Scientist: Our starting design is a nanobody against a histidine kinase from Oscillatoriales, with each chain numbered sequentially.

The target sequence is: MALILIVDDALISRTVIRKILKANAHQTVEATNGTEALEMIHLHQPDCILLDLLIPDPNGLEILKILQKQKSTIPVIVITADTQETARQKCLNFGAKAILYKPPKPEKLTTLIDQNILEKKETIL

The nanobody sequence is: QVQLVESGGGLVQAGGSLRLSCAASGSISGIGSAGWYRQAPGKQRELVAAILSSGRIIYADSVKGRFTLSRDNAKNTVYLQMNSLKPEDTAVYYCNVYVSDDYWGQGTQVTVSS

Backbone model:
């Protein structure tokens, strides 16, 4: 069980992801824009962030840059409809742990979340 | 530089009420999130309640319906009204303000006796 922040401005996308995570015994909090995302990250210190790139400012890439500058250790998995390779490379350069394209397959999403949370716990040990 | 002054803690009987205040001093340009965290001995610090820059208010499930967060922007002060207090609410309560950087109060003890 972990706390997952979902950052996406589309209600349908957040609802799909929330249902997947709830079915896998994760708790969720949600943000609909970049400012709210940064505040929710601060408030909740989630175990993992699911981040859409195309959100109101600061956008998803700007959030990745901010978190990297702040030396955040929270794993970020990008979930986006943007399939451009340049966007993918920027996400990885700014520290995203993985990129999934919409619509995310439930088993792949949950596997990535669990793996990245487990890897963080093993580093602490 | 911002300093946070917390007040309103103390000892209260179960079922009683306390009101915590957190006044920000210094130059805050006003927009950010603010709220309260608490830490009981031997436990991790947890969010109690926060108000986002948008005005959205978030409560921990354990305090919903009992605690009310409010903000007075003219006084740069955040209040936590704590009603129907339980011994499980015993903790040091910390004020937090987030405006690009974190600012924390020194903590105020709240003790709820049965």
């Amino acid at each position: 069980m972990a706390l997952i922040l979902i950052v996406d401005d589309a209600l349908i996308s957040r609802t799909v992801i929330r249902k997947i995570l709830k079915a896998n015994a994760h708790q969720t909090v949600e943000a609909t824009n970049g400012t709210e995302a940064l505040e929710m990250i601060h408030l909740h210190q989630p175990d993992c962030i699911l981040l859409d790139l195309l959100i109101p400012d600061p956008n998803g890439l700007e959030i990745l840059k901010i978190l990297q500058k702040q030396k955040s250790t929270i794993p970020v998995i990008v979930i986006t409809a943007d399939t451009q390779e340049t966007a993918r490379q920027k996400c990885l350069n700014f520290g995203a742990k993985a990129i999934l394209y919409k619509p995310p397959k439930p088993e792949k999403l949950t596997t990535l979340i669990d793996q990245n949370i487990l890897e963080k716990k093993e580093t602490i040990l | 530089q911002v300093q946070l002054v917390e007040s309103g803690g103390g000892l209260v009987q179960a079922g009683g009420s306390l009101r915590l205040s957190c006044a920000a001093s210094g130059s805050i340009s006003g927009i950010g999130s603010a709220g309260w965290y608490r830490q009981a001995p031997g436990k991790q610090r947890e969010l109690v309640a926060a108000i986002l820059s948008s005005g959205r208010i978030i409560y921990a499930d354990s305090v919903k319906g009992r605690f009310t967060l409010s903000r007075d922007n003219a006084k740069n002060t955040v209040y936590l009204q704590m009603n129907s207090l339980k011994p499980e609410d015993t903790a040091v309560y910390y004020c937090n303000v987030y405006v690009s950087d974190d600012y924390w109060g020194q903590g105020t003890q709240v003790t709820v006796s049965s």

How does it sit?

Colleague: Mostly against a target helix carrying Glu36, Glu39, Met40, His42 and Leu43. In the nanobody's CDR2, Ser53 hydrogen-bonds to Glu39, Arg56 pairs with Glu36, and Ala50, Leu52 and Ile58 supply nonpolar packing. Ser33 of CDR1 rests on Glu39 and framework Leu47 on Leu43, while Asn96, Tyr98 and Asp102 of CDR3 gather around His42. These structures are computed, so every effect on binding is a prediction, not a measurement.

Scientist: Take that as the reference. Does changing its leucine 52 to phenylalanine undermine what it does well?

Colleague: Yes, the prediction is that it does. Leu52 lies against the target's Glu36, Glu39 and Leu43, and the variant has no reliable placement. A rigid ring may be too bulky there.

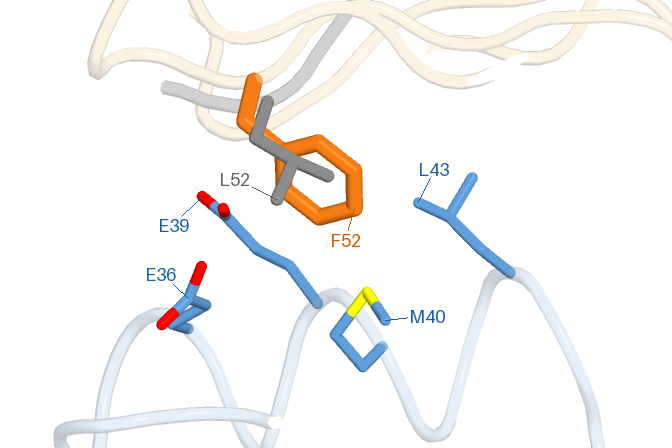
Leucine 52 to phenylalanine, overlaid on the earlier pose near Glu36, Glu39, Met40 and Leu43, with the old side chain gray, the new one orange and target residues blue. Only one of the repeated predictions is pictured each time, with dashes for its possible hydrogen bonds; the discussion ignores those that don't recur across predictions.

Scientist: How does arginine 56 to tyrosine change affinity?

Colleague: It lowers the predicted affinity. Arg56 makes a salt bridge with the target's Glu36, hydrogen-bonds to the Glu30 backbone and lies along Met40. The variant's position is uncertain, but tyrosine has no positive charge to offer this acidic patch.

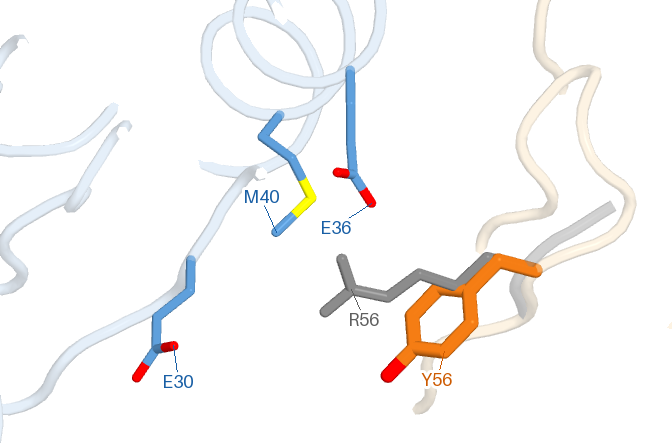
Arginine 56 to tyrosine, overlaid on the earlier pose near target Glu30, Glu36 and Met40.

Scientist: Would tyrosine 98 to leucine with serine 100 to tyrosine, both in CDR3, improve our hit?

Colleague: No, that is a predicted setback, with no convincing arrangement of the complex. Tyr98 covers the target's Glu39 and His42, whereas Ser100 only grazes Gln70. Losing the ring at 98 could be the cost, though either replacement might be responsible.

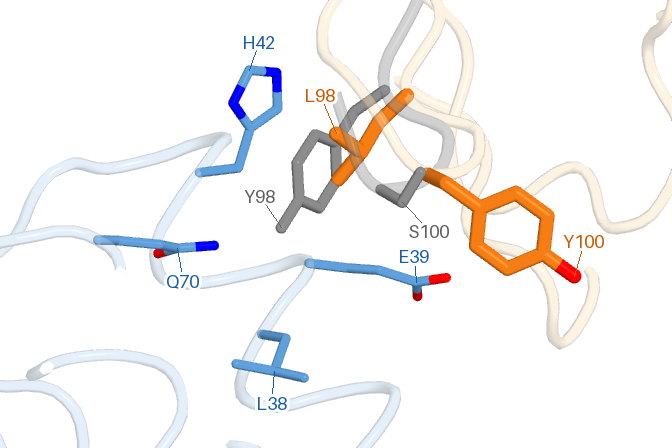
Tyrosine 98 to leucine and serine 100 to tyrosine, with target Leu38, Glu39, His42 and Gln70.

Scientist: How would aspartate 102 to serine change engagement with the target?

Colleague: It strengthens the modelled engagement, and this variant becomes the reference. Asp102 hydrogen-bonds to the target's His42, while serine only brushes it here, so the contacts don't explain the gain. Removing a negative charge near an acidic helix may help.

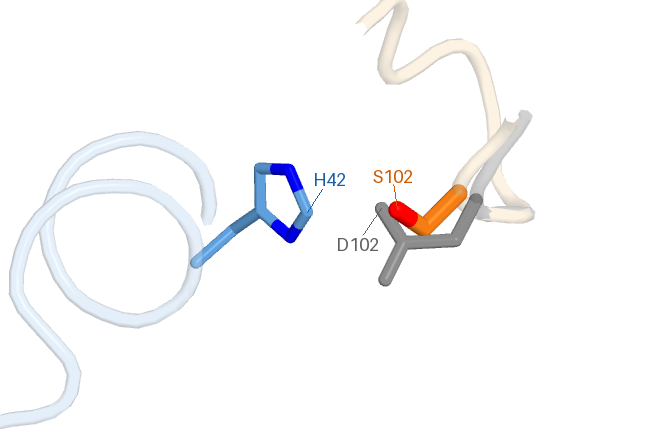
Aspartate 102 to serine beside target His42.

Scientist: Does isoleucine 57 to threonine with isoleucine 58 to aspartate undermine the new reference?

Colleague: No, it is predicted to build on it, and both carry forward. Position 58 trades packing on the target's Met40 for a hydrogen bond to His44. The binder's Leu47 also gains His44, although Leu52 leaves Leu43. Position 57 makes no lasting contact either way. The new polar bond is a plausible cause, but the pair isn't separated.

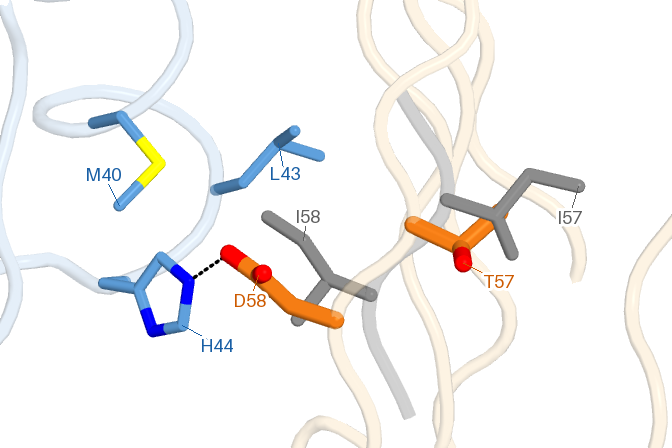
Isoleucine 58 to aspartate and isoleucine 57 to threonine, with target Met40, Leu43 and His44.

Scientist: What do alanine 34 to threonine and glycine 35 to asparagine, in CDR1, do to affinity?

Colleague: They lower it sharply in the predictions. Both original residues just skim the target's Leu43. Asn35 now presses on it, Thr34 has no persistent contact, and the binder's Leu47 loses His44. Extra bulk here may nudge the helix out of place.

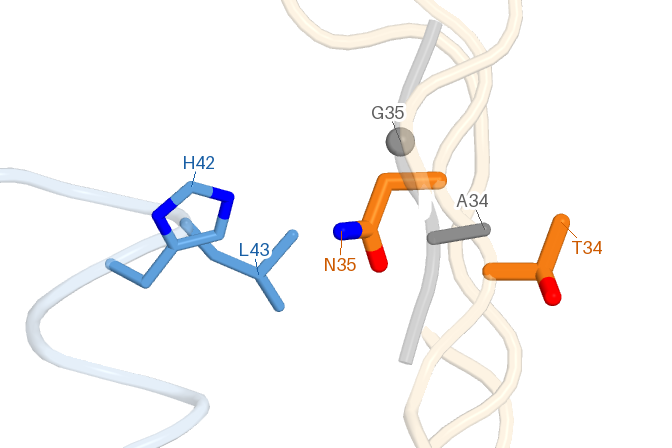
Glycine 35 to asparagine and alanine 34 to threonine, with target His42 and Leu43.

Scientist: Would swapping the reference for serine 53 to histidine plus arginine 56 to phenylalanine be an improvement?

Colleague: No, a large setback is expected. Ser53 holds the target's Glu39 through both backbone and side chain, and Arg56 holds Glu30 and Glu36. With rings at both positions, no dependable binding mode emerges, perhaps because two polar anchors are disturbed at once.

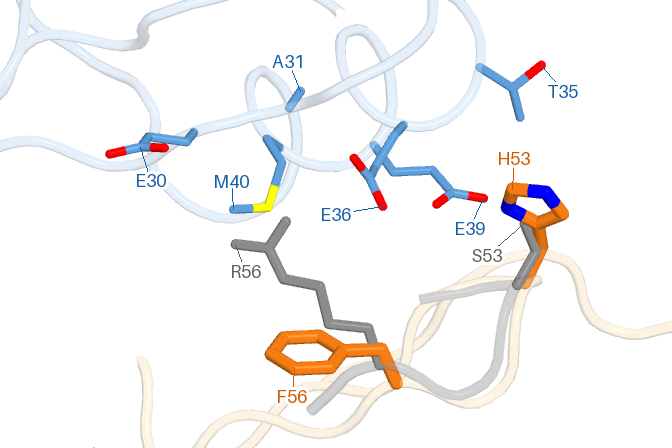
Serine 53 to histidine and arginine 56 to phenylalanine, with target Glu30, Ala31, Thr35, Glu36, Glu39 and Met40.

Scientist: How would serine 33 to alanine with aspartate 101 to glycine affect engagement?

Colleague: They strengthen it in the model, giving us a new reference. Ala33 rests on the target's Glu39 just as serine does, and CDR3 position 101 has no regular contact before or after. The contacts leave this unexplained, though shedding another negative charge might suit this target.

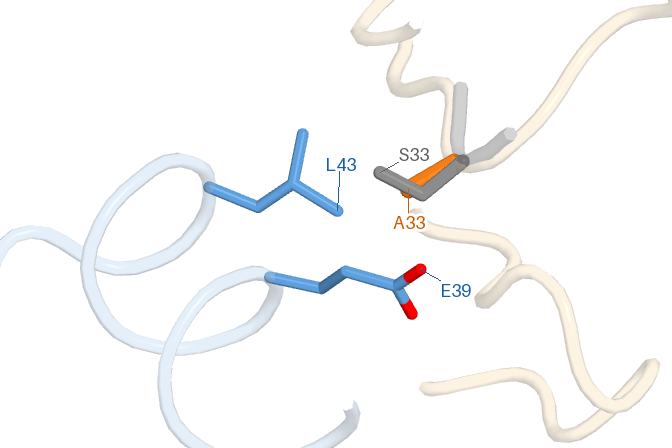
Serine 33 to alanine, with target Glu39 and Leu43.

Scientist: Does arginine 56 to lysine with serine 102 to histidine undermine that reference?

Colleague: Yes, badly, according to the prediction. Lysine keeps the salt bridge to the target's Glu36 but loses the Glu30 backbone and Met40. Ser102 hydrogen-bonds to His42 in the current reference, and histidine keeps that bond while adding packing. I suspect charge alone can't replace arginine's broad, branched tip, although His102 may share the blame.

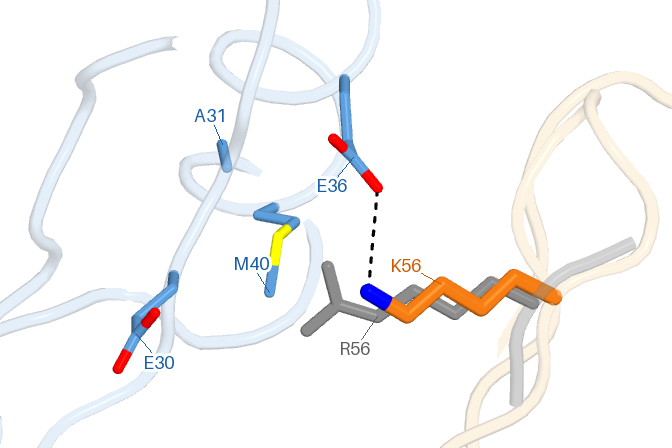
Arginine 56 to lysine, with target Glu30, Ala31, Glu36 and Met40.

Scientist: How do arginine 56 to leucine and tyrosine 98 to glutamate change affinity?

Colleague: Predicted affinity falls steeply, and the complex can't be placed with confidence. Leucine cannot make arginine's polar bonds. Glutamate replaces the ring lying on the target's Glu39 and His42 with a charge that Glu39 would probably repel.

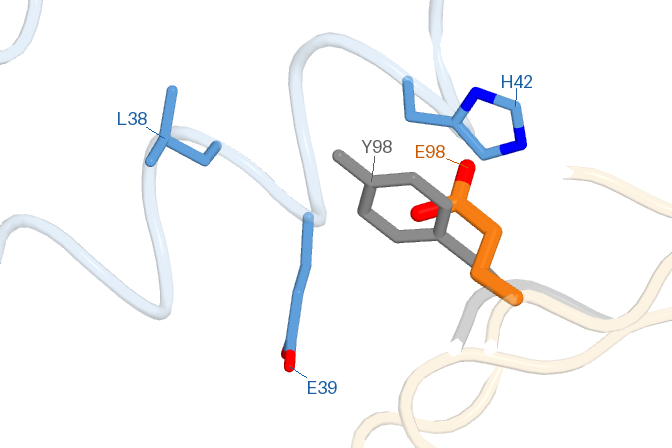
Tyrosine 98 to glutamate, overlaid on the earlier pose near target Leu38, Glu39 and His42.

Scientist: Would glycine 35 to tryptophan with alanine 50 to tyrosine give us a better hit?

Colleague: No, it is a major predicted setback. Gly35 and Ala50 both face the target's Leu43, and the variant has no trustworthy fit. Two large rings probably fill the space that leucine needs.

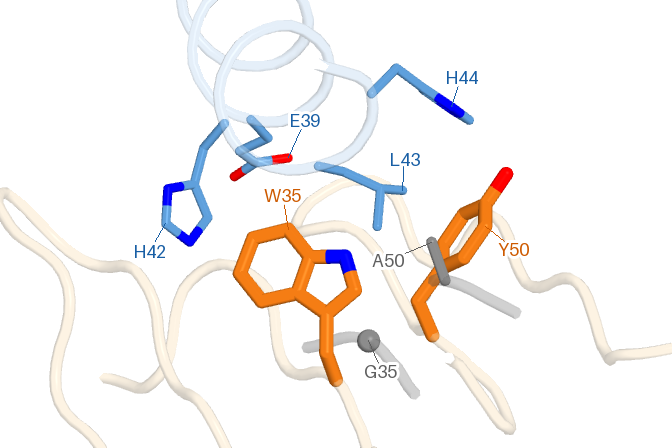
Glycine 35 to tryptophan and alanine 50 to tyrosine, with target Glu39, His42, Leu43 and His44.

Scientist: How would serine 53 to tyrosine and asparagine 96 to isoleucine change engagement?

Colleague: They weaken the computed engagement. Tyr53 keeps the backbone bond to the target's Glu39 but loses the side-chain one. Ile96 gives up a hydrogen bond to His42 and packs on Leu43, while the binder's Leu52 picks up Glu39. The added packing apparently doesn't repay two lost hydrogen bonds.

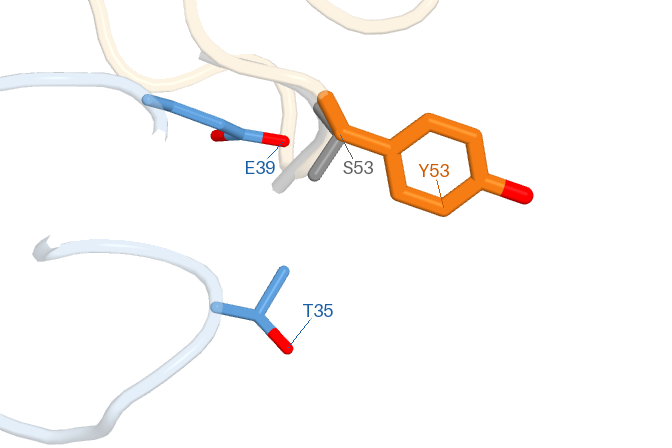
Serine 53 to tyrosine, with target Thr35 and Glu39.

Scientist: Does alanine 33 to isoleucine with serine 53 to glycine undermine the reference?

Colleague: Yes, severely, in the model. Ile33 extends from the target's Glu39 onto His42 and Leu43, and the binder's Leu52 gains Glu39 and Leu43. But Gly53 keeps only its backbone bond to Glu39, Tyr98 comes off Glu39, and Ser102 loses its bond to His42. The missing hydroxyl, crowding by isoleucine, or both could account for it.

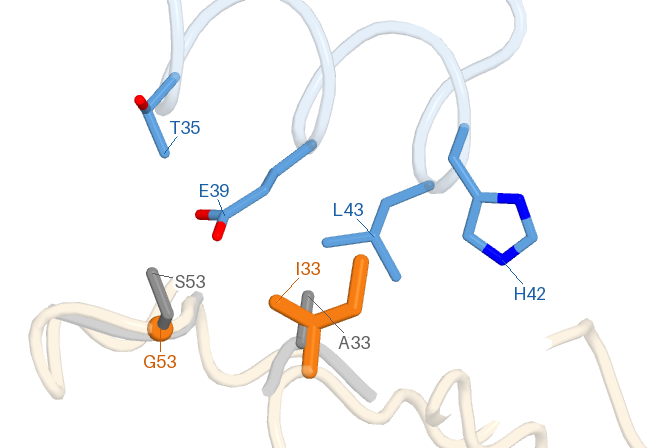
Alanine 33 to isoleucine and serine 53 to glycine, with target Thr35, Glu39, His42 and Leu43.

Scientist: What happens to affinity with aspartate 58 to proline and tyrosine 98 to phenylalanine?

Colleague: It is expected to drop a long way. Asp58 both bonds to and packs on the target's His44, whereas proline hardly reaches His44 or Met40. Phe98 keeps His42 but loses Glu39. The binder's Arg56 also leaves Met40, though Leu47 gains Leu43. Both replacements remove a polar group, and either loss could matter.

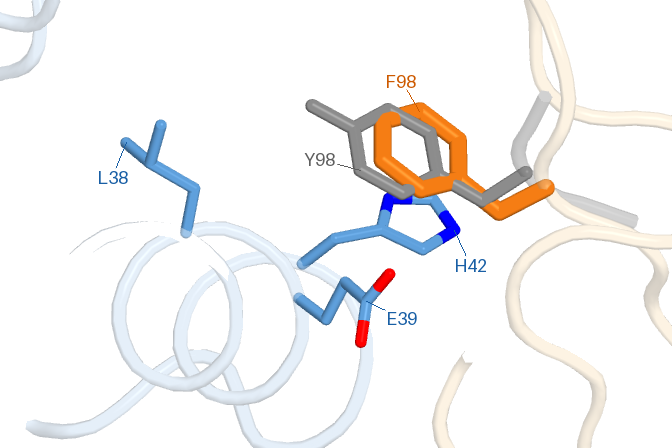
Tyrosine 98 to phenylalanine, with target Leu38, Glu39 and His42.

Scientist: Would moving to valine 99 to glycine improve our hit?

Colleague: No, it is predicted to be a lateral change, so the reference stays. Neither side chain holds a contact with the target, which may be why this CDR3 position tolerates the replacement.

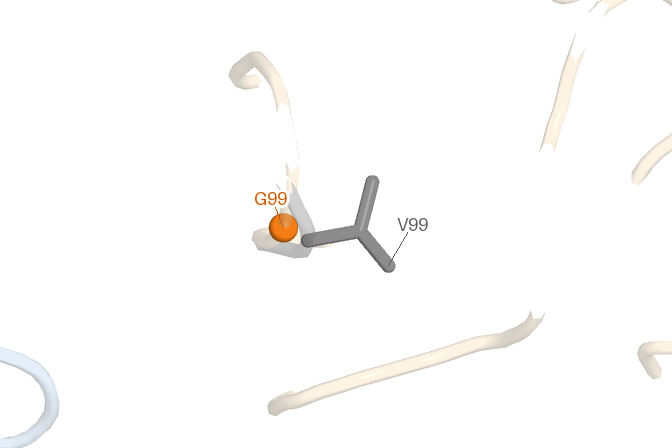
Valine 99 to glycine, with no target residue close enough to draw.

Scientist: How would aspartate 58 to asparagine with asparagine 96 to tryptophan change engagement?

Colleague: They weaken it greatly in the prediction. Asn58 leaves the target's His44 for Leu43, as does the binder's Leu47, and Leu52 loses Glu36. Trp96 packs on His42 and Leu43 without asparagine's hydrogen bond. Both histidines lose a polar partner, which packing seems unable to offset.

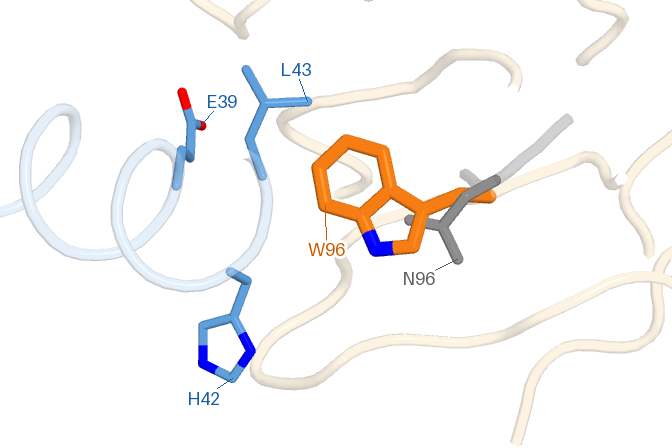
Asparagine 96 to tryptophan, with target Glu39, His42 and Leu43.

Scientist: Which design comes out best overall?

Colleague: The reference carrying serine 33 to alanine, isoleucine 57 to threonine, isoleucine 58 to aspartate, aspartate 101 to glycine and aspartate 102 to serine. It is predicted to bind far better than the start, with moderate confidence in the interface.

Its sequence is: QVQLVESGGGLVQAGGSLRLSCAASGSISGIGAAGWYRQAPGKQRELVAAILSSGRTDYADSVKGRFTLSRDNAKNTVYLQMNSLKPEDTAVYYCNVYVSGSYWGQGTQVTVSS

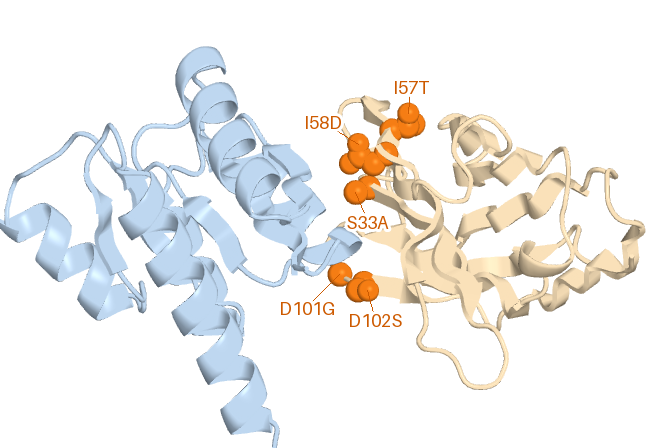
The whole final complex, with the target pale blue, the binder pale orange and side chains that differ from the start as orange spheres.

Scientist: So what does this target want from a binder?

Colleague: The predictions favor polar anchors along the helix. Arg56 serves the target's Glu36, Met40 and Glu30 backbone, and Ser53 offers a small hydroxyl to Glu39. Asp58 bonds to His44, Asn96 and Ser102 to His42, and framework Tyr37 to the Leu43 backbone. Around these, they favor modest packing from the binder's Ala33, Leu47, Ala50 and Leu52, with the Tyr98 ring across Glu39 and His42.

They disfavor bulk at binder positions 33 to 35, 50 and 52, replacing Arg56, and trading hydrogen bonds for nonpolar contact. Acidic side chains in CDR3 also look unhelpful. Most replacements come in pairs, so the single-position evidence is firmest for Leu52, Arg56 and Ser102.